# Tuning an antibody against an archaeal peptidyl-tRNA hydrolase

The target is a peptidyl-tRNA hydrolase sequence from an unclassified Candidatus Bathyarchaeota archaeon. The binder, an antibody Fv, sits against a charge-rich helix and a neighbouring strand.

Target sequence: MCIVLRMDLGMSTGKLIAQAAHAAVGASDLGKKENHKAWRNWRDKGAKKVSLEAESLKELKELQSKAVDLDIVNIIIQDAGHTEVPTGTITALGLGPDKSDLLDKVTGSLPLI

Starting Fv: VH: EVQLQQSGAELVKPGASVKLSCTASGFSIADDGTHWVKQRPEQGLEWIGRIDLKYDTLKYDPKFQGKATITADTSSNSAYLQLSSLTSEDTAVYYCSRDDGIVKAEYWGQGTLVTVSA VL: DIQMTQSPSSLSASLGGKVTITCKASQDVTFLLAWYQHKPGKGPRLLIHYTDDLNPGIPSRFSGSGSGRDYSFSISNLEPEDIATYYCLQHRSGYTFGGGTKLEIK

Co-folded model of the target and the binder:
Amino acid sequence: MCIVLRMDLGMSTGKLIAQAAHAAVGASDLGKKENHKAWRNWRDKGAKKVSLEAESLKELKELQSKAVDLDIVNIIIQDAGHTEVPTGTITALGLGPDKSDLLDKVTGSLPLI
Amino acid sequence: EVQLQQSGAELVKPGASVKLSCTASGFSIADDGTHWVKQRPEQGLEWIGRIDLKYDTLKYDPKFQGKATITADTSSNSAYLQLSSLTSEDTAVYYCSRDDGIVKAEYWGQGTLVTVSA
Amino acid sequence: DIQMTQSPSSLSASLGGKVTITCKASQDVTFLLAWYQHKPGKGPRLLIHYTDDLNPGIPSRFSGSGSGRDYSFSISNLEPEDIATYYCLQHRSGYTFGGGTKLEIK
């Protein structure tokens, strides 16, 4: 599972952690429904998560489109608006769970957080 | 300049096959996806399928599985749509389009008319 | 399979007016929705991608909005060249066009 966070929004560490948590829960729930075999294998192997940086909304939209083209489970996280960013701001993208080599085709060039 | 040049109109008999071409200029088909879309007379657009050589994926709408075959040739920078066992239902204009990952089906060819007539 | 219900199927409006076209998806398409203009004898023209992002060269009188299953497209300050058929396209899962909306200007 890869979690991609927008680093251009100036979010605090606590906000980043909360958005990453939303992405992890959302991607796991969606993966359980839409790609159950990959989800089950991921759960059985320790549910590994990797956090990555995106520099802009444009970059995050590109990653979502690539994930769709590769049949990778993906979820967009929008902020509820009670914090550091406006309501409805796209803050994160959850990818997978899926095989590491498939996820690397989408996120392999992104820096780790 | 990004352009997609499609092959000329086809008049074919029922039961035959036809192969349509779509030649790219200004970009490489190896780097982008290519879509094929059907429009019957006085009807809306229908997605047929997509080939993507960058990610090595090939997808069809279930309605066109067994009817359509999409291929590509990087040496000629061309994508192809083959239609088999033609019927009157296959009479339509067929479009190819470029997909660069964020903007789905951004550039389109001029269309190729296929007419299936006895 | 995601189904798209586009409404209305046809529209007639006055020059300088505003029209709104809607598409409803059978499932959440997570903003992966585009709007196309199609004129006879030409290939379709991309107007809007990712719900509300104008394609380069498209006038700002074209706009899009929506989320989840429900999306809208509007044209303000209608001009004669806006006579066309308009389609939405979802690309969340497969590719599905809406049924199209024929726009005529009185």

Residues are numbered sequentially along each chain, not by an antibody scheme. Every structure and outcome here is a computer prediction, and real binding may differ.

On the target, the helix presents K61, E62, Q64, S65, D69 and L70, a loop adds D71, and the strand supplies N74 and Q78. Each variant is built on the best design so far, the incumbent, and compared with it.

## 1. Light-chain F31Y

Light-chain F31, in CDR-L1, rests against target Q78. Applied to this binder, F31Y is predicted to be detrimental to binding.

The tyrosine hydrogen-bonds to Q78 and reaches target I90, but light-chain T30 loses its backbone hydrogen bond to target Q64. The new bond may come at the price of a less well-seated loop.

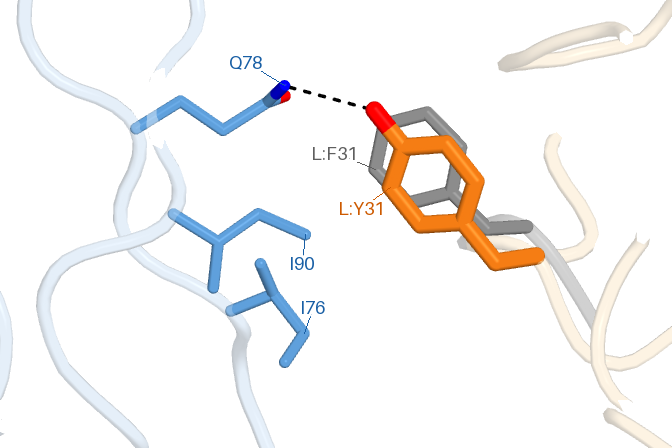
Light-chain F31Y beside target I76, Q78 and I90, with the old side chain gray, the new one orange and the target's residues blue. Throughout, dashed lines are the polar contacts of just the one model drawn; the text goes by what most predictions agree on, which may be fewer bonds.

## 2. Heavy-chain I102D, light-chain R92Y

Heavy-chain I102 leans on target E62, while light-chain R92 hydrogen-bonds to target N74. The double variant is thought to leave this binder far less able to bind.

No reliable docking emerges. An aspartate beside E62 could be repelled, though either swap may be responsible.

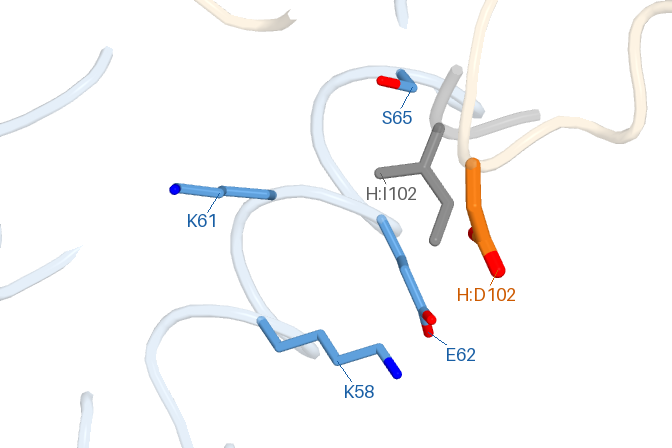
Heavy-chain I102D, overlaid on the earlier pose, near target K61, E62 and S65.

## 3. Light-chain Y50E/R92I

Light-chain Y50 lies against target K61 and hydrogen-bonds to Q64; light-chain R92 holds target N74. Predicted binding after Y50E/R92I: sharply reduced.

The Fv's placement becomes uncertain. Glutamate might pair with K61, but it lacks the ring's broad surface, and isoleucine's side chain cannot hydrogen-bond. Their effects cannot be separated.

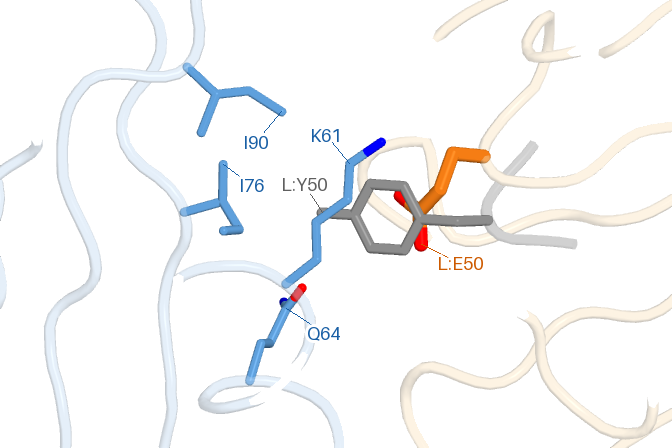
Light-chain Y50E with target K61, Q64, I76 and I90.

## 4. Heavy-chain R50L/G101L, light-chain Y50Q/R92K

Heavy-chain R50 forms a salt bridge with target D69, and the heavy-chain G101 backbone bonds to target S65. Light-chain Y50 and R92 engage target K61, Q64 and N74. Given these swaps, the variant is expected to fall far short of the incumbent.

The complex is too uncertain to interpret. Every R92 replacement so far has fared badly, but always alongside other swaps.

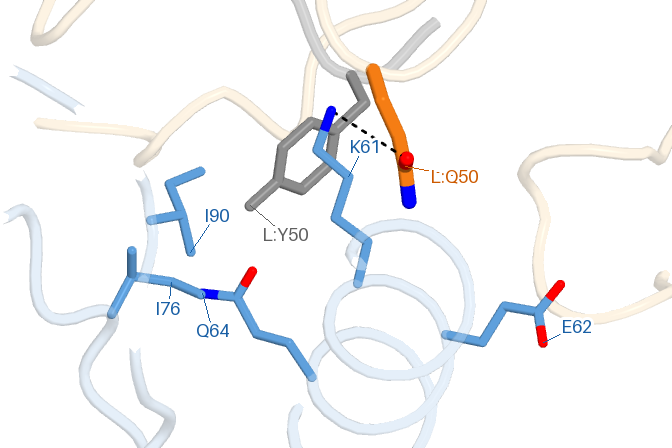
Light-chain Y50Q near target K61, E62 and Q64.

## 5. Heavy-chain I102V

This swap trims a carbon from heavy-chain I102, the CDR-H3 residue touching target E62. I102V is predicted to be roughly neutral for binding.

Valine keeps the contact, so the extra carbon seems dispensable. The starting design remains the incumbent.

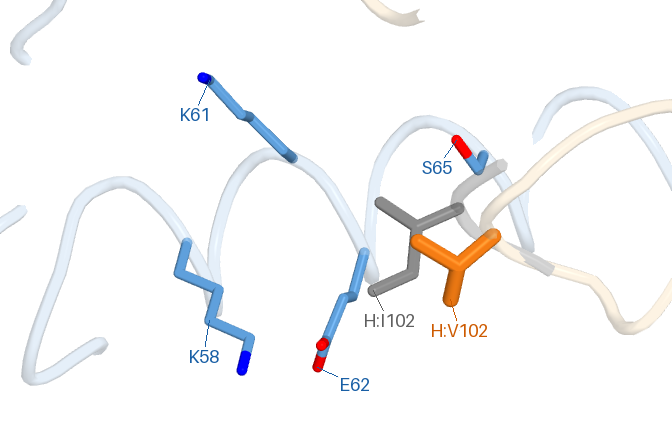
Heavy-chain I102V among target K58, K61, E62 and S65.

## 6. Heavy-chain R50P/Y55F

In CDR-H2, heavy-chain R50 pairs with target D69 and heavy-chain Y55 covers target L70. The R50P/Y55F variant is predicted to be less able to bind.

Phenylalanine still covers L70, whereas proline makes no lasting contact. The missing salt bridge is the likelier cause, though neither swap is tested alone.

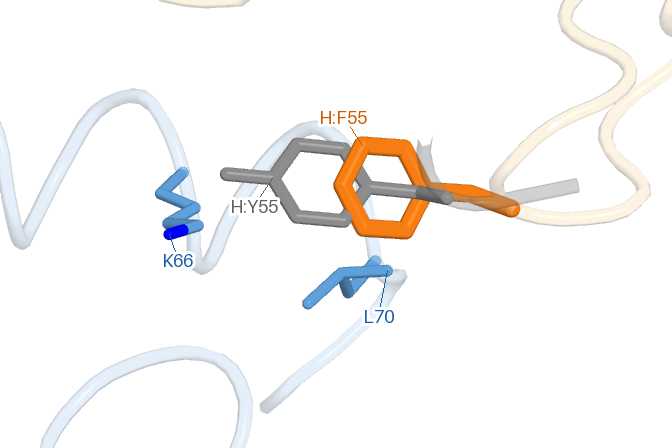
Heavy-chain Y55F beside target K66 and L70.

## 7. Heavy-chain Y55R/G101Q, light-chain F31M/L32F

Heavy-chain Y55 and G101 meet target L70 and S65; light-chain F31 and L32 meet target Q78 and Q64. Modelled binding after these swaps: greatly reduced.

The partners find no convincing fit. Extra bulk at heavy-chain 101 or light-chain 32 could crowd the helix, but that is a guess.

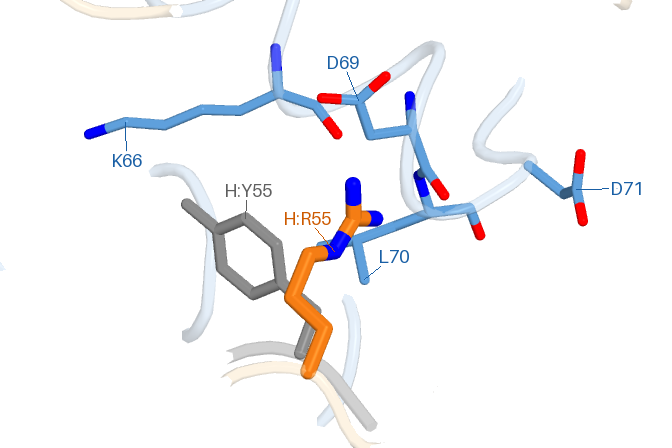
Heavy-chain Y55R, superposed on the earlier pose, with target K66, D69, L70 and D71.

## 8. Light-chain T30M/S93K

Light-chain T30 hydrogen-bonds to target Q64 through both backbone and side chain, while light-chain S93 has no stable contact. Given T30M/S93K, the variant is expected to far surpass the incumbent, and it takes over.

Methionine keeps the backbone bond and settles onto target I75 and I76. Light-chain K93 only grazes target E34, but neighbouring R92 leaves target N74 for a salt bridge with E34. Both burying the greasy strand and pairing those charges plausibly help.

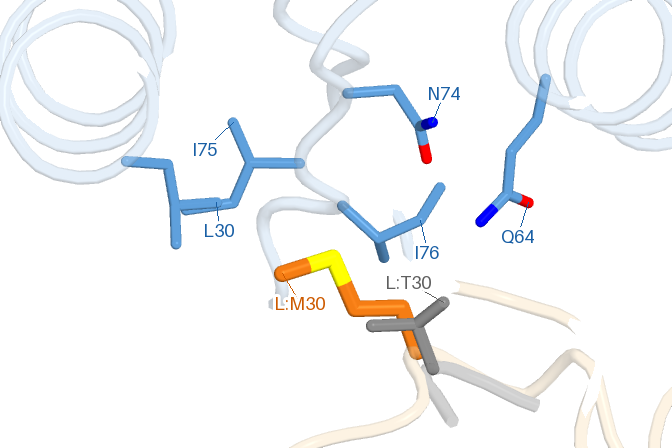
Light-chain T30M with target L30, Q64, N74, I75 and I76.

## 9. Heavy-chain Y55R, light-chain F31D/Y50W/D53Y

Heavy-chain Y55 now touches target D69 and L70, and light-chain F31 spans target I76, Q78 and I90. Light-chain Y50 contacts target K61 and Q64, and light-chain D53 pairs with K61. Applied to this binder, the swaps are predicted to be severely detrimental.

No dependable arrangement appears. Placing charges against hydrophobic residues while removing a salt bridge offers several possible explanations.

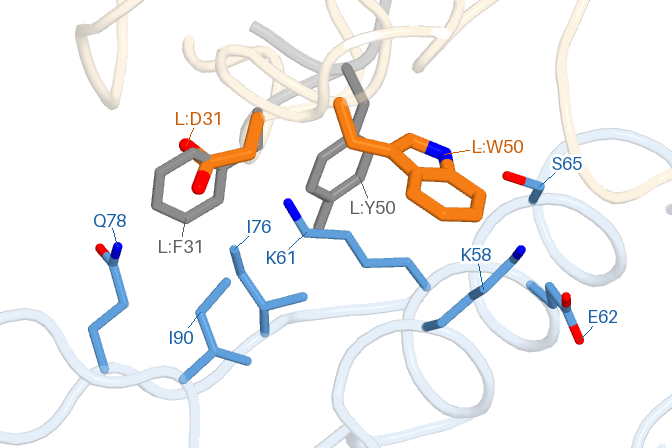
Light-chain Y50W and F31D near target K61, E62, I76, Q78 and I90.

## 10. Light-chain M30V/D53Y

Light-chain M30 covers target I75 and I76 and bonds to Q64 through its backbone; light-chain D53 pairs with target K61. The M30V/D53Y variant is thought to bind far less well.

The Fv shifts. Valine retains only I75, and the tyrosine meets target G88 and I90 instead of K61. Light-chain Y50 also loses its hydrogen bond to target Q64. The new contacts apparently cannot repay these losses.

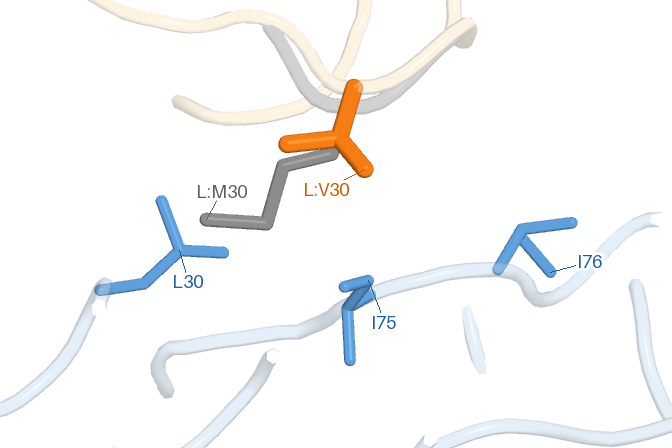
Light-chain M30V by target L30, I75 and I76, with the old binder laid onto the new pose.

## 11. Heavy-chain Y55I, light-chain F31L/D53E/H91N

Heavy-chain Y55 rests on target D69 and L70. In the light chain, F31 covers target I76, Q78 and I90, D53 pairs with target K61, and H91 brushes target V68. Predicted binding after these swaps: improved, making this the incumbent.

The replacements largely keep their predecessors' roles, although leucine touches only I90. Heavy-chain K104 gains a hydrogen bond to target S65, while heavy-chain I102 leaves target E62. Smaller hydrophobes and a longer acid may fit more comfortably, but no single swap can take the credit.

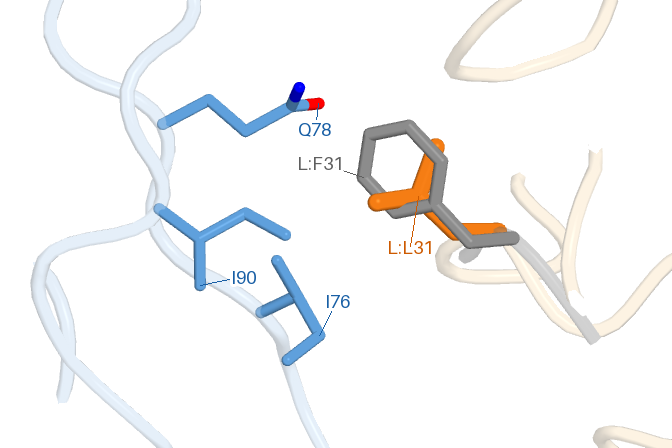
Light-chain F31L against target I76, Q78 and I90.

## 12. Heavy-chain E106A

Heavy-chain E106, in CDR-H3, has no sustained contact with the target. Given E106A, the variant is expected to surpass the incumbent, and it is carried forward.

Alanine makes no contact either. Heavy-chain I102 now lies against target E62 and S65, heavy-chain G101 loses its bond to S65, and heavy-chain D32 approaches target D69. The benefit looks indirect, perhaps from a reseated loop or less negative charge facing an acidic patch.

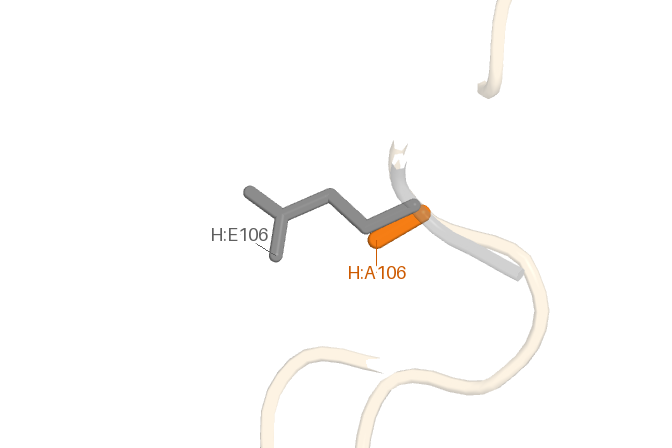
Heavy-chain E106A, with no target residue near enough to draw.

## 13. Light-chain K93N

Light-chain K93 now rests against target E34. Applied to this binder, K93N is predicted to be about neutral, so lysine stays.

Asparagine lets go of the target, while light-chain R92 regains a hydrogen bond to the target N74 backbone. Lysine thus seems dispensable here, hinting that methionine mattered more in variant 8.

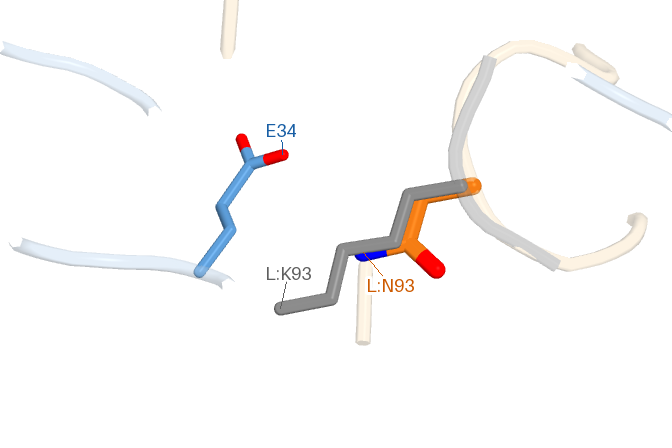
Light-chain K93N near target E34.

## 14. Heavy-chain D52G

Heavy-chain D52 sits close to another acid, target D69. The D52G variant is thought to be about as able to bind, and the incumbent stands.

That like-charge pairing disappears, as does the one involving heavy-chain D32, but heavy-chain I55 also slips off D69. The changes may cancel, or nearby basic residues may already soften the repulsion.

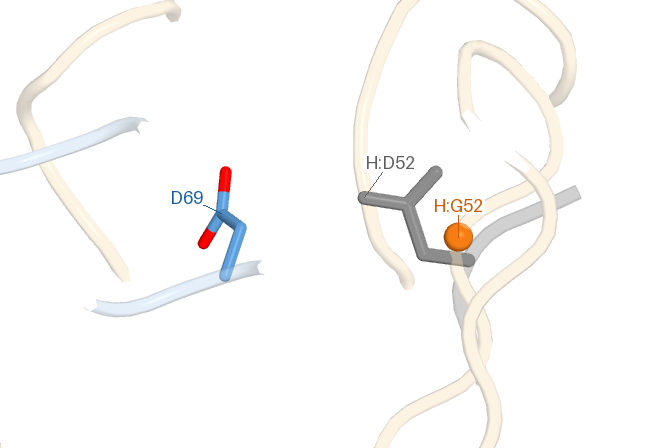
Heavy-chain D52G beside target D69.

## 15. Light-chain L32W

Light-chain L32 nestles against target Q64. Computed binding after L32W: reduced.

Tryptophan spreads across target Q64, S65 and V68, but light-chain Y50 no longer packs against Q64. The larger ring probably crowds its neighbour, so touching more of the target brings no advantage.

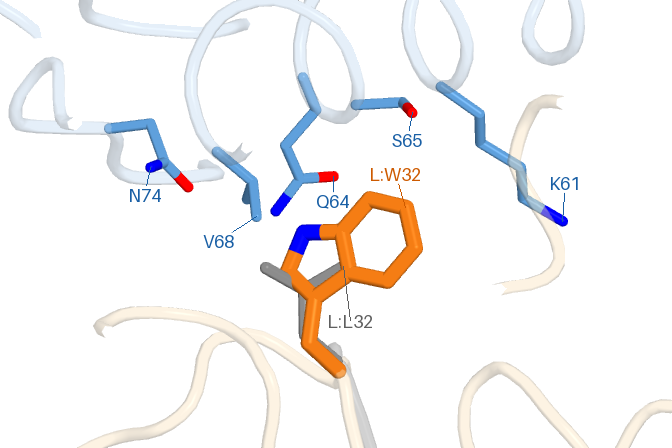
Light-chain L32W among target K61, Q64, S65, V68 and N74.

## What this target wants

The best design is variant 12, carrying heavy-chain Y55I/E106A and light-chain T30M/F31L/D53E/H91N/S93K. It is predicted to bind far better than the start, with a confidently modelled interface.

Final Fv: VH: EVQLQQSGAELVKPGASVKLSCTASGFSIADDGTHWVKQRPEQGLEWIGRIDLKIDTLKYDPKFQGKATITADTSSNSAYLQLSSLTSEDTAVYYCSRDDGIVKAAYWGQGTLVTVSA VL: DIQMTQSPSSLSASLGGKVTITCKASQDVMLLLAWYQHKPGKGPRLLIHYTDELNPGIPSRFSGSGSGRDYSFSISNLEPEDIATYYCLQNRKGYTFGGGTKLEIK

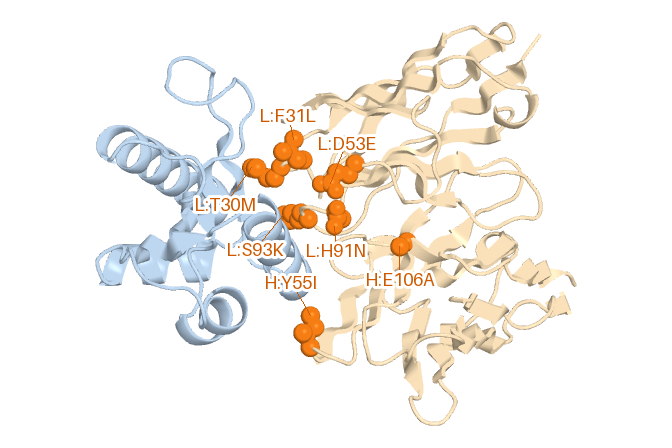
The final complex, with the target pale blue, the binder pale orange and the changed side chains as orange spheres.

The predictions favor hydrophobic cover for the target's greasy spots: a long, flexible methionine at light-chain 30 for I75 and I76, leucine at light-chain 31 for I90, and isoleucine at heavy-chain 55 for L70. Around target Q64, they favor a compact leucine at light-chain 32, tyrosine at light-chain 50 and the backbone bond from light-chain 30.

The favored designs also match charges. Heavy-chain R50 and K104 meet target D69, heavy-chain K59 meets target D71, light-chain R92 meets target E34, and an acid at light-chain 53 meets target K61. Alanine is preferred over glutamate at heavy-chain 106, while heavy-chain 52 and 102 and light-chain 93 tolerate the single swaps tried.

The predictions argue against tyrosine at light-chain 31 and tryptophan at light-chain 32, despite their added contacts. They also discourage giving up the salt bridges or light-chain Y50, although that evidence comes only from combined swaps.